Client: The target is a GCN5 family acetyltransferase from Pseudomonadota.

Target sequence: MPHDTVIRPVQPGDLDALINLIADHAAYERATVDRENLRSALPKHIFGDAVRALILVADRAGDMIGYLSAAREFSTWNAANYLHMDCLYLAPTCRGDGIGGLLMKAAARYAADHDLGWMEWQTPDWNTGAIRFYERLGAVAKSKFRFSVAVKDLSAGEPEPACLDIA

Starting minibinder: MKSLINAIDPVNAALEYDSSPEGVYKYFELYVGFLPEKERKIGEKALREFIEKNKKIKDIDEFKKVMRKFLKEFKEYAEELSQ

Predicted structure:
């Protein structure tokens, strides 16, 4: 089974199939995506001048059964760029077949070829299967809170003056 | 040579998303990097020669024209190698 699977960059002709996988991935994590926005906006980040997102697909005889997306990020403390994996998703019928490992190895080869010395990613704490998979690959987990705020909400409000004096 | 030949039409299709000469060849470079070693080396060598020959072209429309010509000729070359 794994030897029948090709790991390759996503192609322009794959876009509809990729969007379906992205939507399935979001649904697995209890979220939704704007398919029209993905169709119109995603290609210039994959195929265009900046090549901001690396997207790899697992192609099994023309059937797109998984994807990995990643981007170059900067670490101030290490003064170096690294590869941040944003997504890794496999179709449910393909889990346990080693395909996630193939996608991760291809991303690591890309990282090595581009002088990116390490990779970082996140997974929800309820996803114990993914956590075990990553630990078997030798990844080390570290707990942090992930924060987000709409920029307009932060720039419109006054800062809370006392919250940071204990940091 | 099949993987390299199969990469060329997708690379040609990706050109519409480029607005600078550097972007025009970056997707080709990326794709070739994932090919089996023999095909990777052939594609990388061809790309280096293309860039050196055309590095002074600054007009994006002119650069895309020479890139499309390169892709067509390189596909024919790769097909000949696979015979």
């Amino acid at each position: 089974m794994p030897h029948d699977t090709v790991i390759r960059p996503v192609q322009p002709g794959d876009l509809d199939a990729l969007i379906n996988l992205i939507a399935d991935h979001a649904a697995y994590e209890r979220a939704t995506v704007d398919r029209e926005n993905l169709r119109s906006a995603l290609p210039k980040h994959i195929f265009g001048d900046a090549v901001r997102a690396l997207i790899l697909v697992a192609d099994r005889a023309g059937d797109m059964i998984g994807y990995l997306s990643a981007a170059r990020e900067f670490s101030t403390w290490n003064a170096a760029n690294y590869l941040h994996m944003d997504c890794l998703y496999l179709a449910p019928t393909c889990r346990g077949d080693g395909i996630g490992g193939l996608l991760m190895k291809a991303a690591a080869r890309y990282a090595a070829d581009h002088d990116l010395g390490w990779m970082e990613w996140q997974t929800p704490d309820w996803n114990t299967g993914a956590i075990r998979f990553y630990e078997r690959l030798g990844a080390v987990a570290k707990s942090k809170f992930r924060f987000s705020v709409a920029v307009k909400d932060l720039s419109a409000g006054e800062p809370e003056p006392a919250c940071l004096d204990i940091a | 040579m099949k993987s390299l030949i199969n990469a060329i039409d997708p690379v040609n299709a990706a050109l519409e998303y480029d607005s600078s000469p550097e972007g025009v060849y970056k997707y080709f470079e990326l794709y070739v990097g994932f090919l089996p070693e023999k095909e990777r080396k052939i594609g990388e060598k061809a790309l280096r020669e293309f860039i050196e020959k055309n590095k002074k072209i600054k007009d994006i429309d002119e650069f895309k024209k020479v890139m499309r010509k390169f892709l067509k000729e390189f596909k024919e070359y790769a097909e000949e190698l696979s015979q």

Consultant: All structures and binding effects here are computed predictions, not experimental findings.

Client: The first mutant is G33F, in the binder's second helix, where Gly33 has no steady contact with the target. Does it affect binding?

Consultant: It seems to: predicted binding improves. Phe33 rests against the target's Arg109, Tyr110 and Asp113, and its backbone hydrogen-bonds to Arg109. The ring probably covers a helical surface that glycine leaves bare. This mutant becomes the working design.

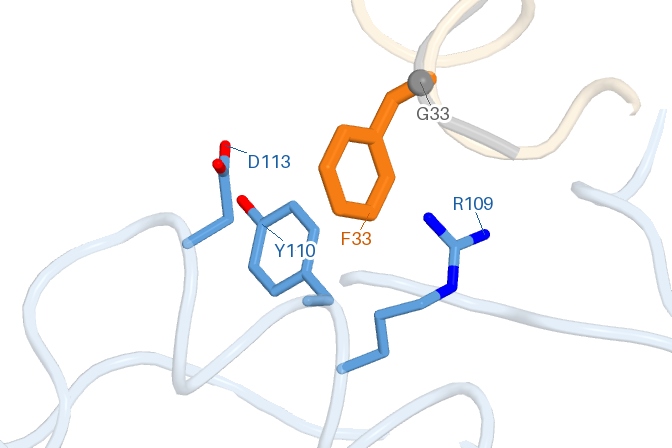
G33F beside target Arg109, Tyr110 and Asp113, with the old residue gray, the new one orange and the target's residues blue. In every panel, a dashed line is a polar contact in that particular model; the text follows the consensus of the predictions, so the two can differ.

Client: In that same binder helix, Tyr27 hydrogen-bonds to the backbone of target Val10 and touches Phe47, while Phe34 sits among target Pro9, Leu54, Leu56, Ala106 and Tyr110. Would Y27L+F34S bind more weakly than the working design, or more strongly?

Consultant: Far more weakly, the predictions say, with no reliable bound arrangement. Leucine lacks tyrosine's hydroxyl, and serine is too small and polar to fill a hydrophobic pocket. Either could be responsible, and neither is kept.

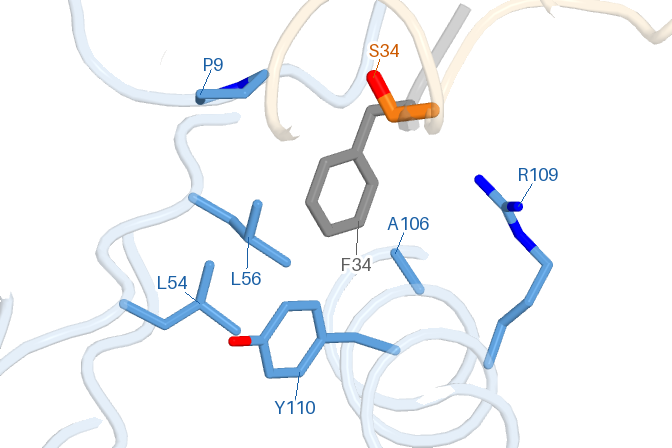
F34S, overlaid on the earlier design's pose, with target Pro9, Leu54, Leu56, Ala106 and Tyr110.

Client: Binder Tyr31 lies against target Pro9 and hydrogen-bonds to Gln11. Is binding preserved, improved or reduced following Y31I+F34M, which also changes that pocket residue?

Consultant: Greatly reduced, as modelled, and the binder cannot be placed with confidence. Both new side chains are hydrophobic, so greasiness alone apparently cannot substitute for at least one of these rings.

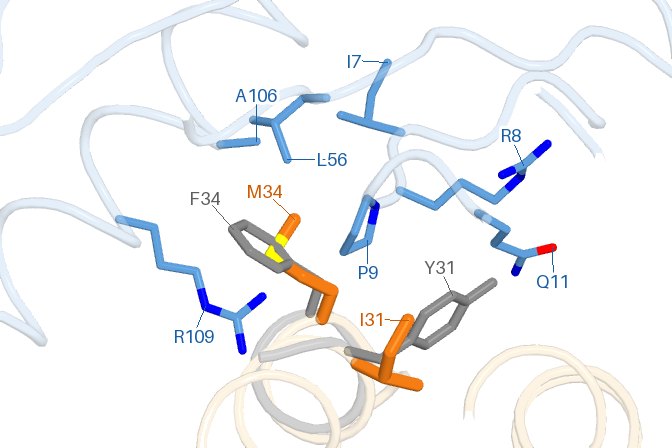
Y31I+F34M near target Pro9, Gln11, Leu56 and Ala106.

Client: Evaluate the effect of P10A+Y31W on affinity. Pro10, in the binder's first helix, touches target Gln11, the hydrogen-bond partner of binder Tyr31.

Consultant: Predicted affinity increases greatly. Ala10 still touches Gln11, while Trp31 gives up the hydrogen bond and spreads over target Arg8, Pro9 and Gln11. Binder Ala14 also reaches target Pro12, and Phe34 loses touch with target Leu54. The broader ring may pack better, and alanine may suit the helix better than proline, but this pair cannot separate the two effects. Both enter the working design.

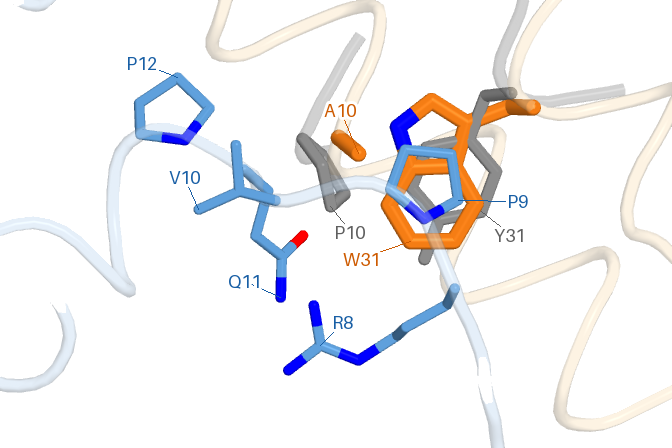
P10A+Y31W along the target stretch from Arg8 to Pro12.

Client: Ser19, in the binder's loop, hydrogen-bonds to target Asp49 through backbone and side chain. Phe34 now meets target Pro9, Leu56, Ala106 and Tyr110. If S19H+F34I went in, would the complex be more or less stable?

Consultant: Much less stable, by prediction, with no dependable binding mode. Short, branched isoleucine may fill the pocket poorly, though losing the serine hydroxyl could also matter.

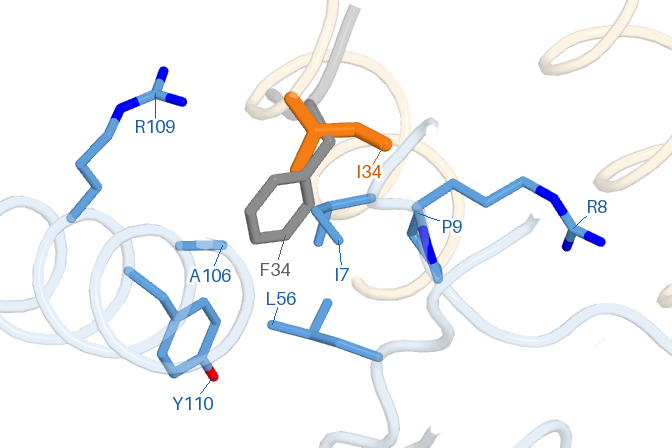
F34I with target Pro9, Leu56, Ala106 and Tyr110.

Client: Tell me whether W31Q+F33Q affects binding. Trp31 covers target Arg8, Pro9 and Gln11, and Phe33 covers target Arg109, Tyr110 and Asp113.

Consultant: It seems to: computed binding weakens sharply. Gln31 hydrogen-bonds to Gln11, but Gln33 only grazes target Arg109, Tyr110 and His114. Binder Ala14 and Tyr17 also lose target Pro12, and Phe34 loses target Ala106. Flexible amides probably cannot replace the flat packing faces of the rings.

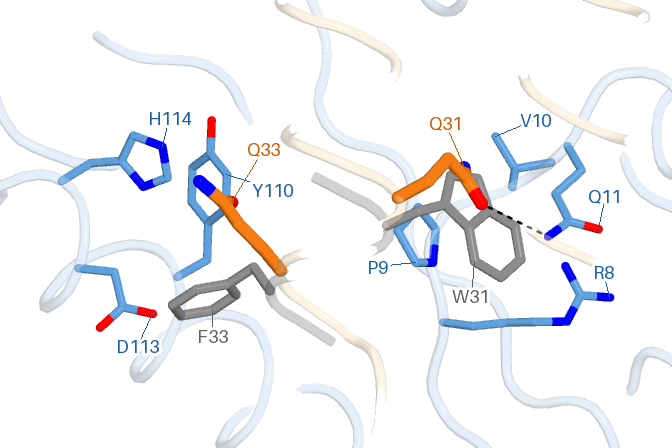
W31Q+F33Q near target Arg8, Pro9, Gln11, Tyr110, Asp113 and His114.

Client: Ala13, in the binder's first helix, touches target Pro12. Would A13V bind more weakly or more strongly?

Consultant: More weakly, going by the prediction. Val13 touches the same proline, so the contacts don't explain it. Valine's lower preference for helices is one possibility.

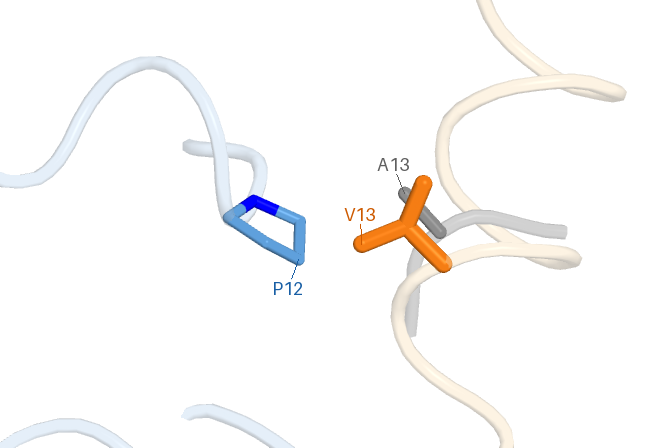
A13V next to target Pro12.

Client: One turn along, binder Tyr17 contacts target Pro12, Pro43 and Phe47. Is binding preserved, improved or reduced following Y17L?

Consultant: Reduced, in the model. Leu17 keeps only Phe47. Aromatic rings stack well against prolines, and leucine seems too short to bridge these two.

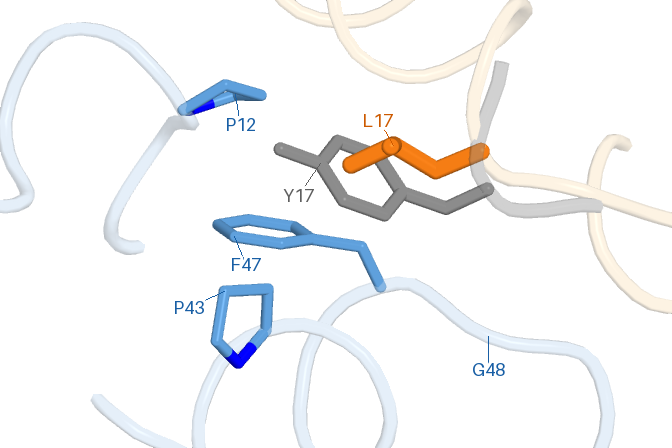
Y17L among target Pro12, Pro43 and Phe47.

Client: Binder Ala14 touches target Pro12, and loop residue Ser20 hydrogen-bonds to target Asp49 through backbone and side chain. What does A14S+S20D do to affinity?

Consultant: No discernible effect is predicted. Ser14 just brushes Pro12, and Asp20 retains only the backbone bond, which suggests that neither original side chain is essential. The working design stays unchanged.

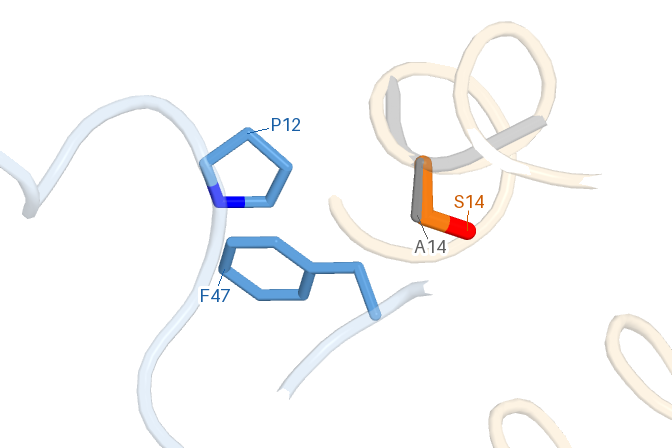
A14S near target Pro12 and Phe47.

Client: If W31Q alone went in, removing the ring over target Arg8, Pro9 and Gln11, would the complex be more or less stable?

Consultant: Less stable, as computed. Gln31 touches Pro9 and hydrogen-bonds to Gln11 but misses Arg8, and among other shifts binder Ala14 and Tyr17 again lose target Pro12. Broad packing appears to be worth more here than a hydrogen bond. The loss is milder than with W31Q+F33Q, implying that Phe33 contributes too.

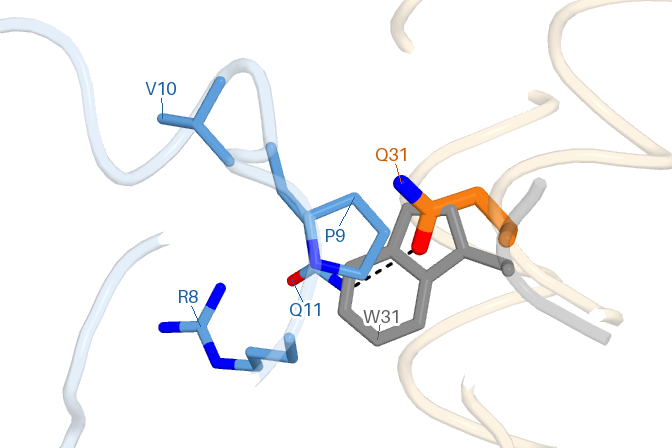
W31Q beside target Arg8, Pro9, Val10 and Gln11.

Client: S19K+F33D replaces the serine bonded to target Asp49 and the ring on target Arg109, Tyr110 and Asp113. Does that affect binding?

Consultant: It seems to: predicted binding weakens. Both positions keep their backbone hydrogen bonds but lose their side-chain contacts, and binder Phe34 loses target Ala106. Neither new charge forms a salt bridge, despite opposite charges nearby. The lost packing, the lost hydroxyl or both may account for it.

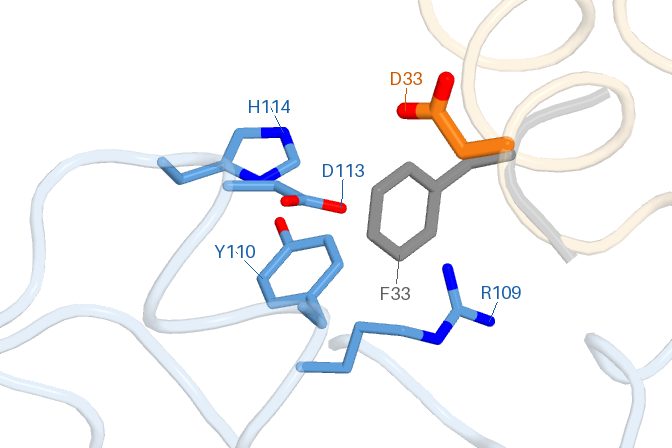
F33D facing target Arg109, Tyr110, Asp113 and His114.

Client: Binder Tyr17 spans target Pro12, Pro43 and Phe47, while Leu30, in the second helix, meets target Pro9, Leu54 and Tyr110. Would Y17M+L30I be weaker or stronger?

Consultant: Weaker is the expectation. Met17 reaches the same partners, but Ile30 loses Leu54. Binder Ala10 and Ala14 lose their contacts, while Ser19 and Lys26 pick up target Gly48 and Val51, respectively. The altered shapes may seat the binder differently, though neither replacement can be singled out.

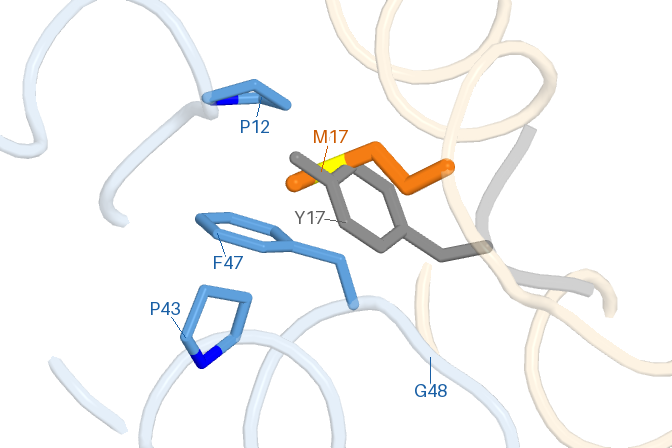
Y17M with target Pro12, Pro43 and Phe47.

Client: Lys38, in the binder's third helix, makes no lasting target contact. Is binding preserved, improved or reduced following K38E?

Consultant: Preserved, by prediction. Glu38 makes none either, which is presumably why reversing the charge matters so little. The working design keeps lysine.

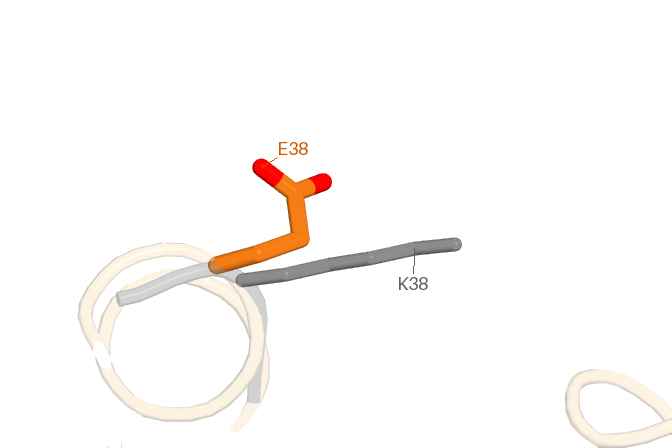
K38E, with no target residue close enough to draw.

Client: Evaluate F34Q, which replaces only the ring lodged among target Pro9, Leu56, Ala106 and Tyr110.

Consultant: Predicted affinity decreases steeply, and no convincing complex forms. This isolates binder position 34. A polar amide is probably costly to bury in that largely hydrophobic pocket, and it cannot match the ring's shape.

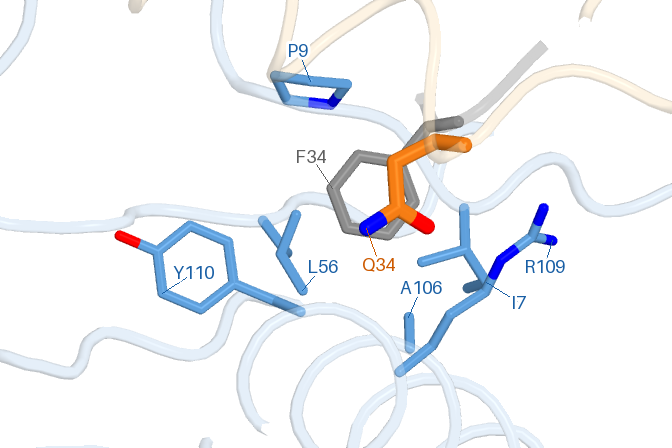
F34Q amid target Pro9, Leu56, Ala106 and Tyr110.

Client: Binder Tyr27 bonds to the target's Val10 backbone and touches Phe47, and Trp31 lies over target Arg8, Pro9 and Gln11. With Y27T+W31T, would the complex be more or less stable?

Consultant: Far less stable, as modelled. Thr27 merely skims target Gly48, and Thr31 hardly reaches Pro9. Threonine is probably too short to stand in for these aromatics, although each replacement's share is unknown.

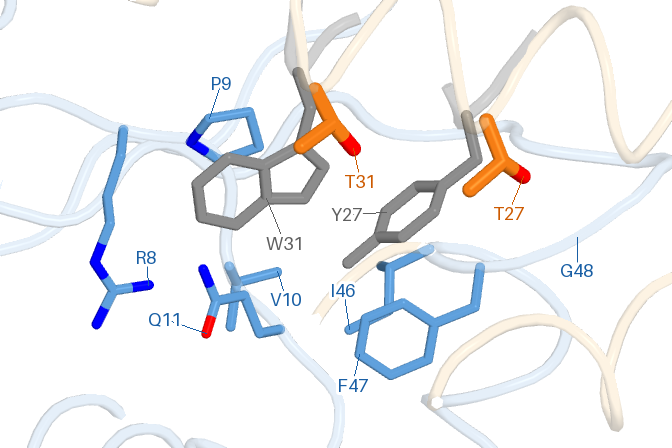
Y27T+W31T near target Arg8, Pro9, Val10, Gln11, Phe47 and Gly48.

Client: Asp18, in the binder's loop, sits close to another negative charge, target Asp49. Tell me whether D18L affects binding.

Consultant: It seems to: computed binding weakens. Leu18 removes the like-charge pairing and touches target Phe47 and Gly48, so the contacts offer no explanation. Perhaps this loop position prefers a polar side chain.

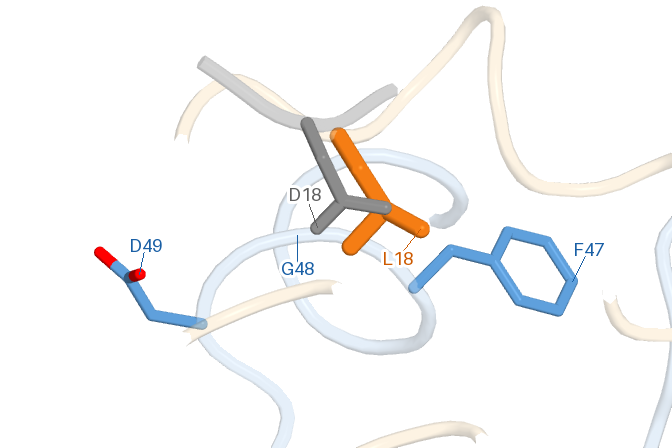
D18L beside target Phe47, Gly48 and Asp49.

Client: S3Q+D18K changes that same aspartate along with Ser3, a first-helix residue with no steady target contact. Would it bind more weakly or more strongly?

Consultant: More strongly, the prediction says. Lys18 hydrogen-bonds to the backbones of target Phe47 and Gly48 and leans on Phe47. Gln3 touches target Val6, and binder Asn6 gains a hydrogen bond to target Gln11. Lysine may relieve the repulsion while offering bonds that leucine cannot, but Gln3 could also contribute. Both join the working design.

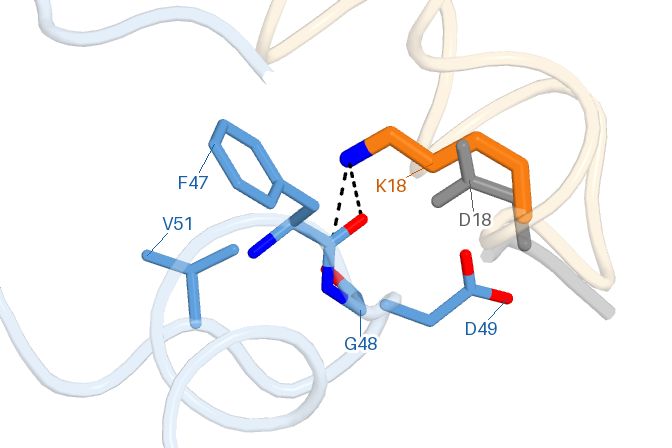
D18K beside target Phe47, Gly48, Asp49 and Val51.

Client: Binder Leu30 touches target Pro9, Leu54 and Tyr110, and Phe34 touches target Pro9, Leu56, Ala106 and Tyr110. Is binding preserved, improved or reduced following L30Y+F34I?

Consultant: Greatly reduced, in the model. Tyr30 keeps leucine's partners and adds Leu56, but Ile34 touches only target Arg8 and Pro9, and binder Asn6 loses its hydrogen bond. A ring at position 30 apparently cannot make up for the one missing at 34, though it may carry a cost of its own.

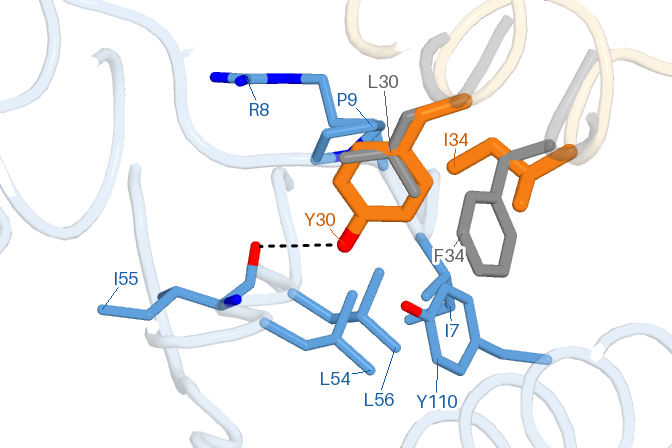
L30Y+F34I with target Arg8, Pro9, Leu54, Leu56 and Tyr110.

Client: Which design comes out best overall?

Consultant: The one carrying S3Q+P10A+D18K+Y31W+G33F. It is predicted to bind far better than the start, with a confidently modelled interface.

Its sequence: MKQLINAIDAVNAALEYKSSPEGVYKYFELWVFFLPEKERKIGEKALREFIEKNKKIKDIDEFKKVMRKFLKEFKEYAEELSQ

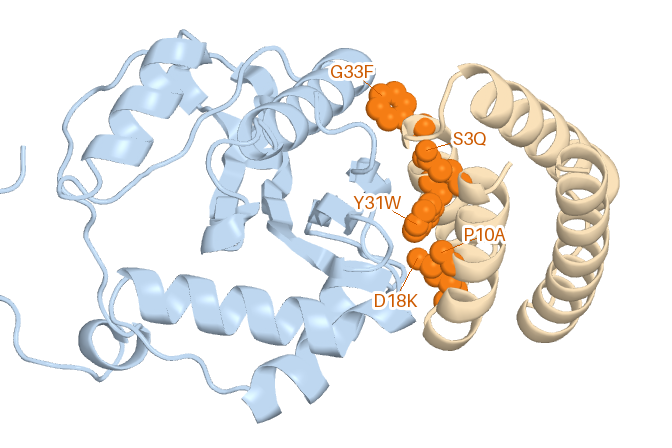
The whole final complex, with the target pale blue, the binder pale orange and side chains that differ from the start as orange spheres.

Client: So what does this target want from a binder?

Consultant: The predictions favor an aromatic face on the binder's second helix. Phe34 fills the pocket formed by target Pro9, Leu56, Ala106 and Tyr110, and every mutant replacing it fares far worse. Trp31 covers target Arg8, Pro9 and Gln11, while Phe33 covers target Arg109, Tyr110 and Asp113. Binder Tyr27, with its bond to the target backbone, and hydrophobic Leu30 look worth keeping, though they change only in paired mutants.

On the first helix, the predictions favor small Ala13 against target Pro12, and Tyr17 spanning target Pro12, Pro43 and Phe47. In the loop, they favor Lys18 bonding to the target backbone, judged only alongside Gln3, while the backbones of Ser19 and Ser20 hold target Asp49.

They disfavor trading the interface rings for small, polar or aliphatic side chains, as well as valine at binder position 13 and leucine at 18.